# Mutating a minibinder against an Avibacterium MORN repeat protein

The target is a MORN repeat variant from Avibacterium, and the sequence here may be a single domain of it.

Target sequence: MKKWLIIPAVLSLSSCTYLTCLDNFDGAVLPQCQKQQQQQPQEITSIDQVPEENRRIPKFKIEGEKDGPYITKAGNGRTLKTILKNGYFDQYVDIYHPNGKLHSHTPVKMGVPEGWSTGYTEQGKLRTKALYEKGRIIRAQLYNEKGEMIKELK

The site lies mostly on strands and adjoining loops. It includes a hydrophobic patch around target F60, I62, F89 and V93, a stretch from K73 to R78, and a surface around R127, L142 and K151.

The binder has 70 residues and meets the site through helix 2, the loop before it, and helix 3.

Starting binder: MSKLEKFKEKLEKTRKELKENPLFGPFNAPGIMQMFLSIIKKETGVSEEDYDKVYDEVMKEYEEYYKKLQ

Predicted structure:
Amino acid sequence: MKKWLIIPAVLSLSSCTYLTCLDNFDGAVLPQCQKQQQQQPQEITSIDQVPEENRRIPKFKIEGEKDGPYITKAGNGRTLKTILKNGYFDQYVDIYHPNGKLHSHTPVKMGVPEGWSTGYTEQGKLRTKALYEKGRIIRAQLYNEKGEMIKELK
Amino acid sequence: MSKLEKFKEKLEKTRKELKENPLFGPFNAPGIMQMFLSIIKKETGVSEEDYDKVYDEVMKEYEEYYKKLQ
């Protein structure tokens, strides 16, 4: 199975990712993401294990669009809807599955997530929740296909 | 530099920032990465066809991680 990732990160357009492996996992030298098998960082068990500067996400802003309702393609048949205010995603960002059911709802205030974000399967089952405070995630929950919470970070 | 190359460059910068933050695995998939992808699409003007290919690759990564947790 190792084929993953094997691949070191790289800026090459041919998908070689030597640079990514070096930068994103453990700094190991990569000629090819040796199979150290450390695909991911050690699983964290609480949010305070993440440095505060890494808990923030950038503001969501676009240019060149009028204020008011904004609809765009999110990819793979999904649709993104929000309200623009001075280019910022504002009030909420809703993404819909191709079948028209909600994929996710994220409250936002001037480009910054604030409140509970929820994500759903194409069948409408809750899959994830994350609580944001001023753009920082402070609680996160993951659910399985039976609707049971299988992991929570706080 | 082509529009696709600009898109990939901006996307890789974003993915590096998110992968250095372990909270952005499946817990953040509800829409955060899709918001970034939409913004980068708008910024670069990448074609719909190229955007959909990269979008599918990125979303497949998150789906595979989610399946491993079940």

All structures and binding outcomes here come from computation, not measurement. Each candidate mutates the reference, meaning the best binder so far, and is compared with it.

## I39F and D52P

What happens with I39F in helix 2 and D52P in helix 3?

Predicted binding is greatly reduced. In the reference, I39 rests against target F60, I62 and F89, and D52 forms a salt bridge with target K73. The candidate cannot be placed reliably, so its contacts are unknown. Proline may disrupt the helix, or phenylalanine may crowd the patch.

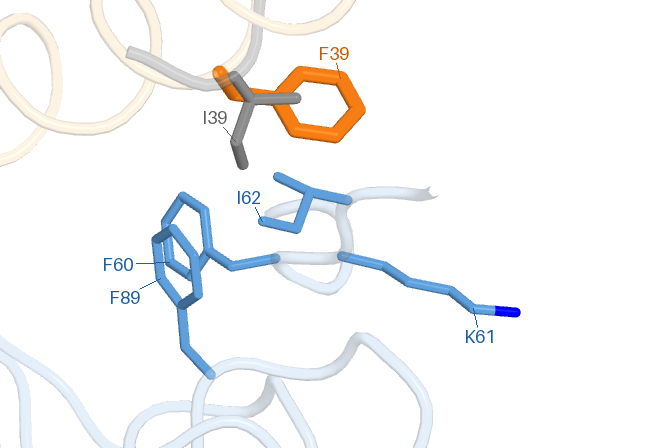
I39F laid onto the reference pose near target F60, I62 and F89, with the old side chain gray, the new one orange and target residues blue. Here and below, any dashes link polar atoms that lie close in one sampled model; only those that persist from model to model count as bonds in the text.

## I32L

Does I32L in helix 2 make a difference?

Predicted binding is essentially unchanged, so the reference stays. Although the pose shifts, leucine meets target I57, F60 and Y132 just as isoleucine does. Either hydrophobic shape appears to fit.

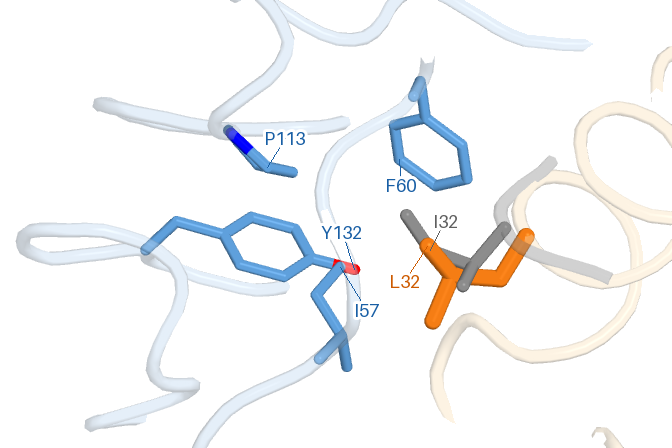
I32L beside target I57, F60 and Y132.

## F36Y

What does F36Y, an added hydroxyl in helix 2, do?

Predicted binding is improved, and this candidate becomes the reference. The ring still lies against target P58 and F60, and tyrosine adds a hydrogen bond to the P58 backbone. Gaining a polar bond while keeping the aromatic contact plausibly explains the result. In the shifted pose, binder S38 also bonds to the backbone of target K73.

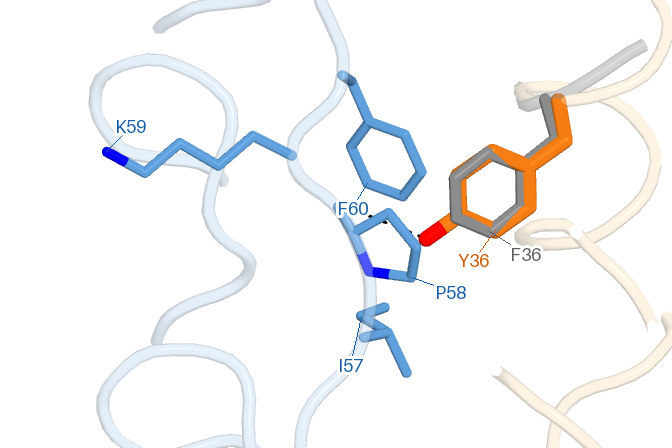
F36Y beside target P58 and F60.

## N21S

How does N21S, in the loop before helix 2, compare?

It is predicted to be harmless, but brings no clear gain and is not kept. Serine preserves asparagine's contact with target N54, including the hydrogen bond to its backbone, so either small polar residue seems adequate.

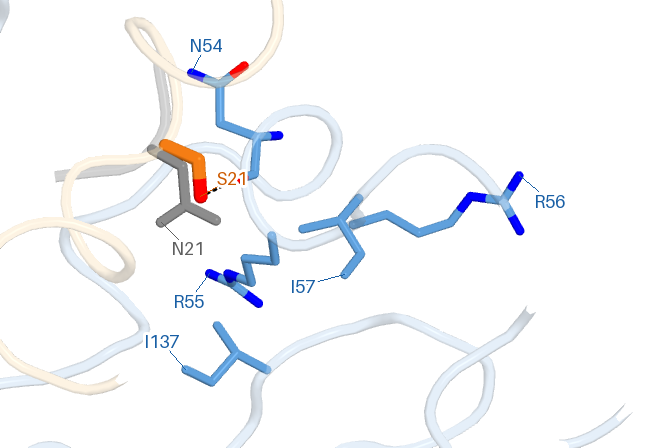
N21S near target N54, R55 and I137.

## D52N and Y65E

What follows from D52N and Y65E in helix 3?

The candidate scores about level with the reference and is set aside. Binder N52 loses the salt bridge to target K73, as does binder E48, while position 65 has no lasting contact before or after. Those bridges appear dispensable.

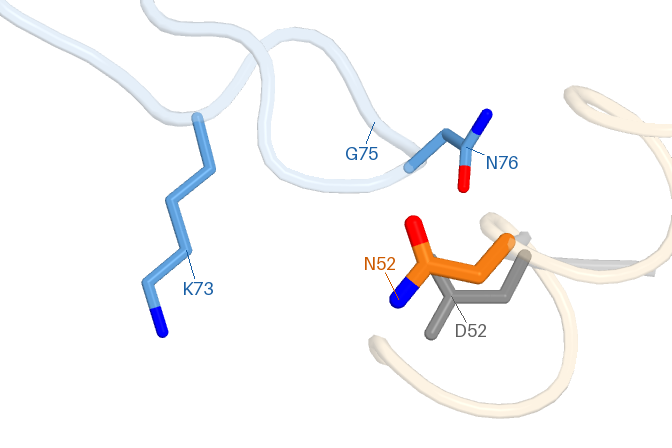
D52N near target K73, G75 and N76.

## L18I and E64N

Do L18I in helix 1 and E64N in helix 3 matter?

Predicted affinity is about the same, and neither is kept. Position 18 gives up a glancing contact with target I57 but stays hydrophobic. Position 64 has no steady partner in either form, so the interface has little to lose.

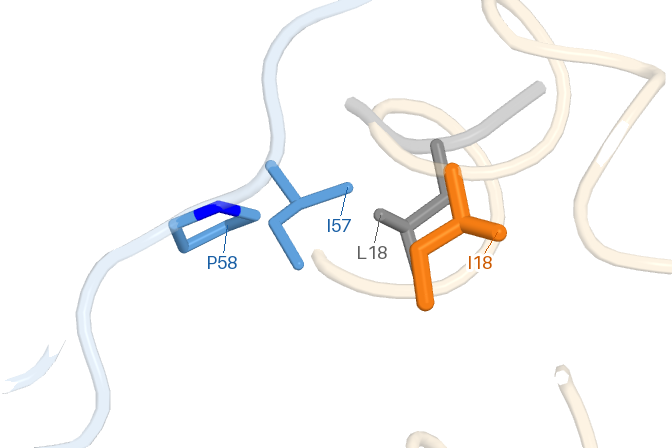
L18I near target I57 and P58.

## K8L

What is the effect of K8L in helix 1?

It leaves predicted binding about unchanged, and the reference stands. Neither side chain engages the target consistently, which probably explains why removing the charge matters so little.

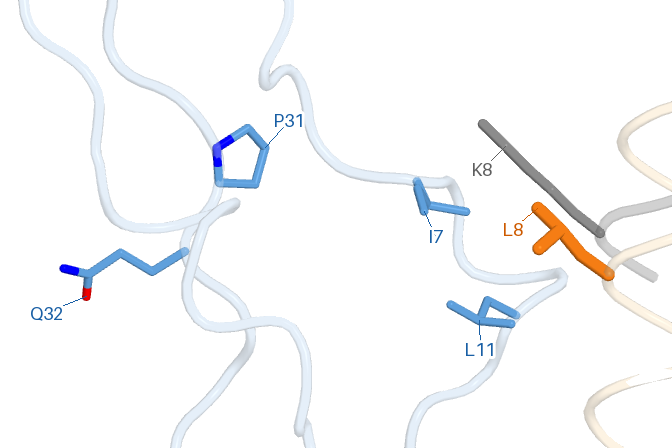
K8L with target I7, L11, P31 and Q32.

## D56N and E63I

How do D56N and E63I in helix 3 fare?

The pair scores far below the reference and is dropped. Position 56 only grazes target N76 either way, but isoleucine cannot keep the salt bridge from binder E63 to target R127. That loss is a likely cause, though the mutations are not separated and binder Y51 also loses its bond to the backbone of target A74.

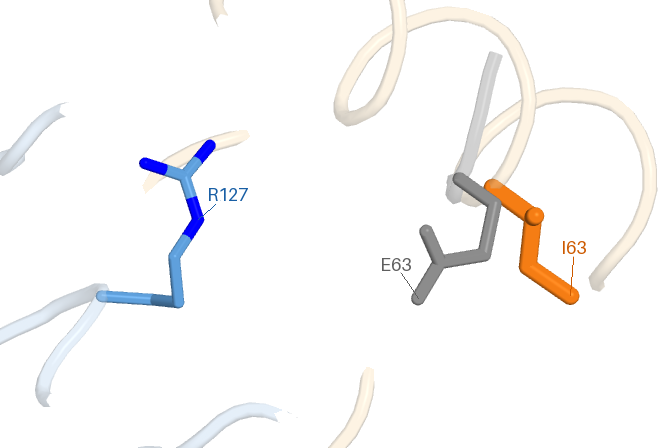
E63I beside target R127.

## N28Q

What comes of lengthening a loop side chain with N28Q?

Predicted binding holds about steady, so N28 stays. Its hydrogen bond to target Y132 gives way to faint glutamine contacts with target I57, Y132 and I137, suggesting that this bond contributes little.

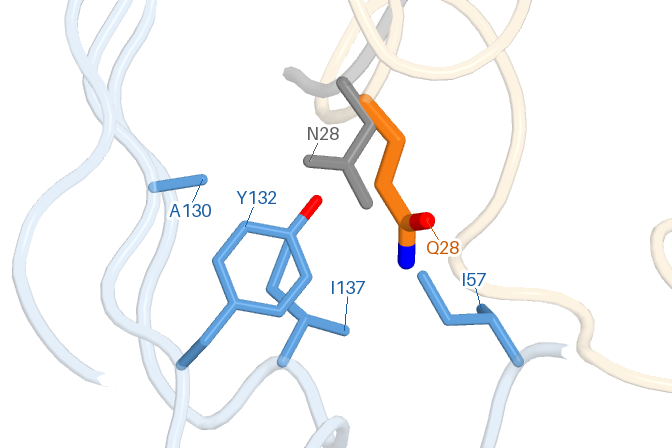
N28Q near target I57, Y132 and I137.

## K19R, E57D and Y66Q

Where does K19R in helix 1, with E57D and Y66Q in helix 3, leave the binder?

Predicted affinity is lower, and the reference remains. Binder Y66 lies against target R127 and L142 and bonds to the backbone of target Y143, whereas glutamine only skims that surface. The bridge from binder E63 to target R127 also goes. Since binder K19 and E57 have no steady contacts to lose, the missing tyrosine is the likeliest cause.

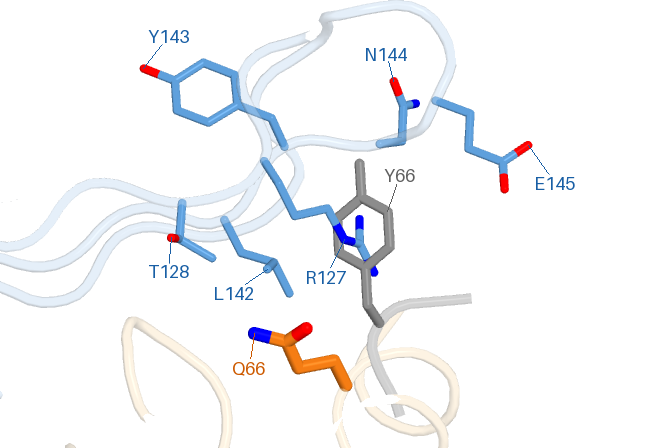
Y66Q near target R127, L142 and Y143.

## L18S, K42R and Y62F

What about L18S, K42R and Y62F, one in each helix?

Together they are predicted to impair binding severely and are discarded. Binder R42 keeps lysine's salt bridge to target E65 and adds a bond to the backbone of target E63. Positions 18 and 62 have marginal contacts at most, so local contacts do not explain the drop. Serine may weaken the binder's own packing, and in the shifted pose Y36 loses its bond to target P58.

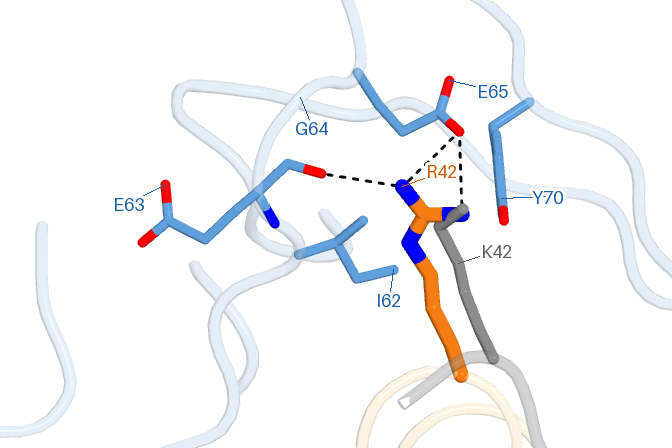
K42R near target I62, E63 and E65.

## N28P, V58F and Y66F

How does the binder respond to N28P in the loop plus V58F and Y66F in helix 3?

Predicted binding is sharply reduced, and none is retained. Binder F66 still meets target R127 but loses target L142 and, lacking a hydroxyl, the bond to target Y143. Binder P28 loses the bond to target Y132, but so does the tolerated glutamine, making backbone strain a more plausible concern. Position 58 makes no steady target contact, and the causes cannot be separated.

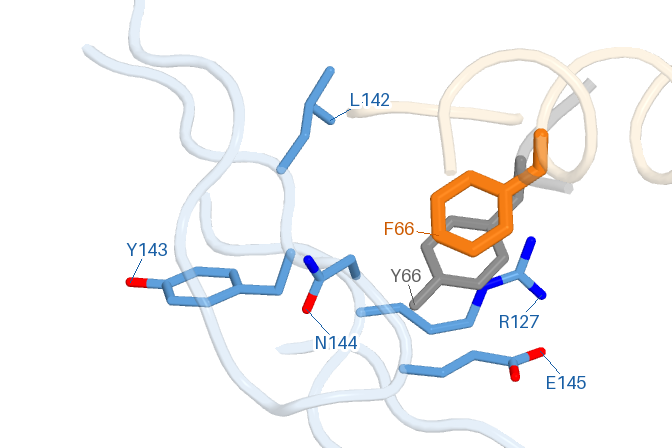
Y66F near target R127, L142 and Y143.

## F27P, Q34E and Y36Q

What results from F27P in the loop with Q34E and Y36Q in helix 2?

This candidate scores below the reference and is not kept. Binder F27 spans target A140, Q141, L142, K151 and L153, while proline reaches only L142. Binder Q36 keeps target F60 but loses P58, and binder E34 preserves the contacts with target I95 and H103. The shrunken contacts at 27 and 36 may both contribute.

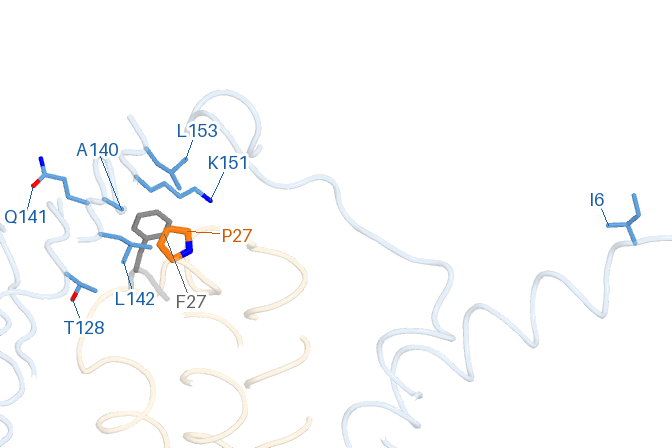
F27P near target A140, L142, K151 and L153.

## K19E, F27E and S38V

What do K19E in helix 1, F27E in the loop and S38V in helix 2 do together?

Predicted affinity is higher, and all three enter the reference. Binder E27 retains most of phenylalanine's contacts, adds a salt bridge to target K151 and bonds through its own backbone to target T128. Binder V38 trades serine's bond to target K73 for contact with T72, and binder E19 meets target P8. The new charge pair is an appealing explanation, but no mutation is tested alone.

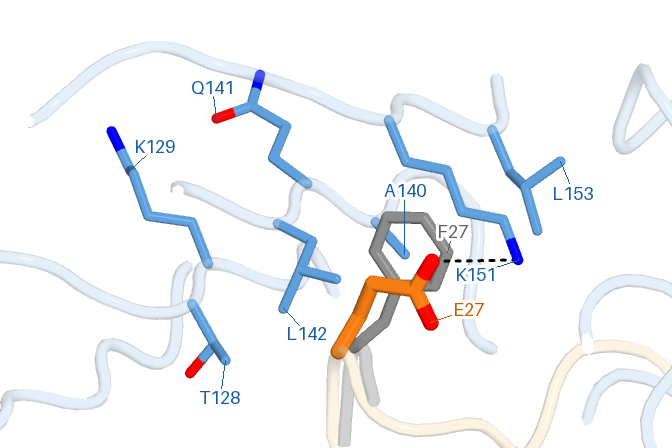
F27E near target T128, L142 and K151.

## M35I and D52N

How does M35I in helix 2 fare alongside D52N in helix 3?

The pair is predicted to improve binding and is carried forward. Binder I35 keeps target F60, F89 and V93 while releasing T106, and binder N52 gives up the bridge to target K73. The loop also moves, bringing binder N21 to the backbone of target I137 and binder L23 to target I138 and K154. The less flexible isoleucine may suit the patch, since D52N brings no gain with Y65E, though that comparison uses another reference.

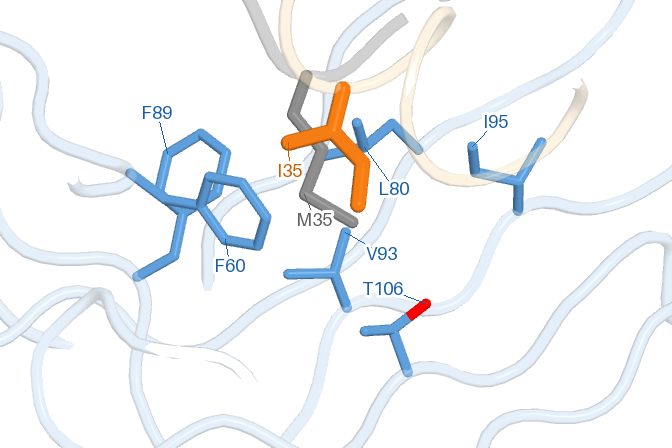
M35I among target F60, F89, V93 and T106.

## N21L, P22I and K41E

What happens when N21L and P22I in the loop join K41E in helix 2?

Predicted affinity is much lower, so the reference holds. Binder L21 contacts target R55 and loses the bond to target I137, binder I22 only brushes target I44, and binder L23 leaves target I138 and K154. Binder E41 gains contacts with target A74 and G75. Losing a polar side chain and a rigid proline may unsettle the loop enough to outweigh those gains.

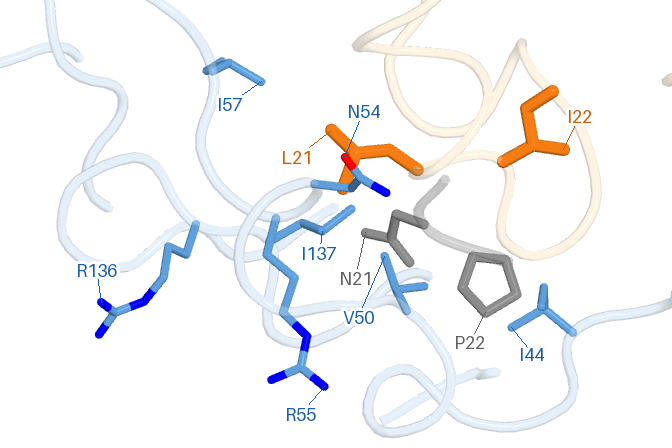
N21L and P22I near target I44, R55 and I137.

## E43D, Y51E and L69V

How do E43D in helix 2 and Y51E and L69V in helix 3 compare with the reference?

They are predicted to be very harmful as a set and are dropped. Binder Y51 covers target A74 and bonds to its backbone, while glutamate merely grazes target G75. The shorter V69 loses target I150, and position 43 has no steady contact either way. Helix 3 probably loses support near both ends.

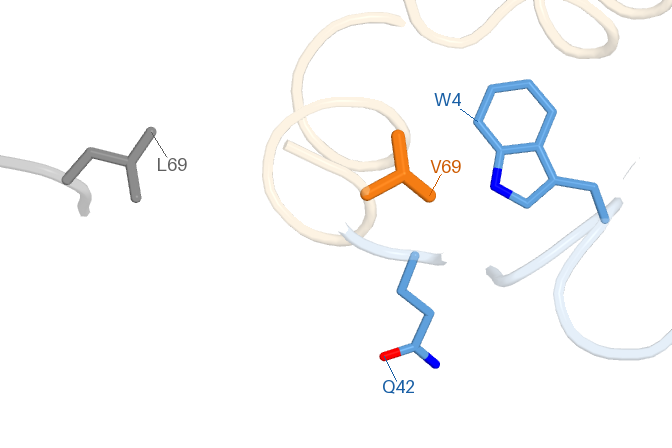
L69V, with the old binder laid onto the new pose, near target W4 and Q42.

## I39T and K41R

What do I39T and K41R in helix 2 bring?

The candidate scores far below the reference and is not adopted. Binder T39 keeps target I62 and F89 but loses F60. Binder R41 forms hydrogen bonds to target T72 and the K73 backbone, where lysine hardly makes contact. A smaller, more polar residue in the hydrophobic patch may cost more than these bonds repay.

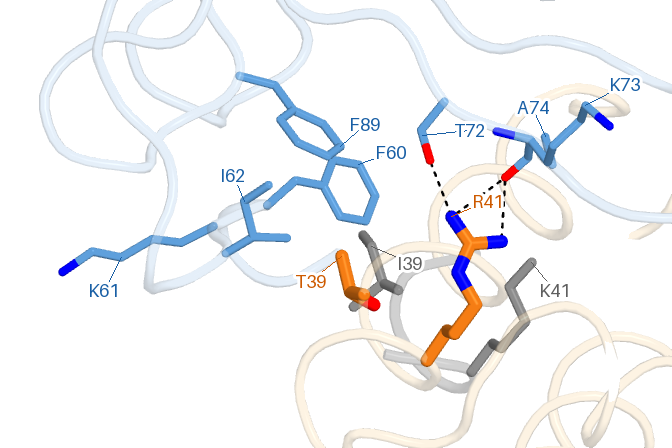
I39T and K41R near target F60, I62, T72, K73 and F89.

## G25A

Does G25A, an added methyl group in the loop, change anything?

Predicted binding is reduced, so glycine stays. Neither residue contacts the target steadily, yet binder N21 switches from target I137 to N54, and binder L23 loses target I138 and K154. Glycine may allow a loop shape that alanine disfavors.

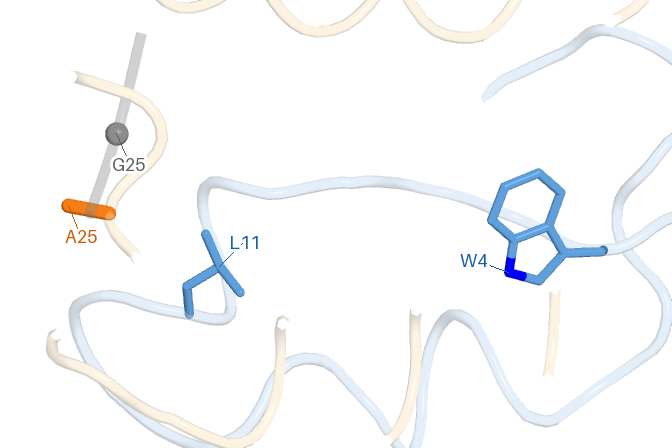
G25A with target W4 and L11.

## The resulting binder

The best design carries K19E, F27E, M35I, F36Y, S38V and D52N. It scores far above the starting binder, and its interface is predicted with confidence.

Final binder: MSKLEKFKEKLEKTRKELEENPLFGPENAPGIMQIYLVIIKKETGVSEEDYNKVYDEVMKEYEEYYKKLQ

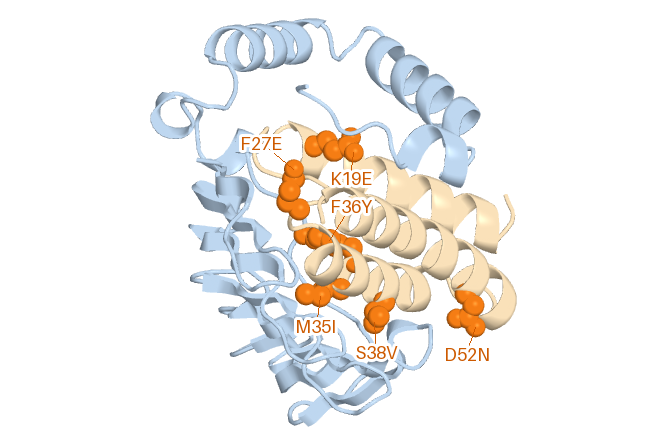
The final complex, with the target pale blue, the binder pale orange and side chains that differ from the start as orange spheres.

## What this target wants

On helix 2, the predictions favor aliphatic side chains at 32, 35 and 39 against the patch around target F60, with isoleucine or leucine serving at 32. Tyrosine at 36, which reaches the backbone of target P58, is the only gain traced to a single mutation. Alongside these, binder Q34 bonds to target H103, binder V38 ends up against target A74 and L80, and binder K42 pairs with target E65.

On helix 3, the favored design has tyrosines at 51, 55 and 66, each combining ring contact with a hydrogen bond to the target backbone, and glutamate at 63 facing target R127. Salt bridges to target K73 appear optional. In the loop, the predictions favor a small polar residue at 21 and glycine at 25, and they accommodate glutamate at 27 beside target K151.

The predictions argue against alanine at binder position 25. More tentatively, because these mutations come in groups, they disfavor proline at 27, 28 or 52, phenylalanine or threonine at 39, serine at 18, and removal of E63 or the tyrosines at 36, 51 and 66.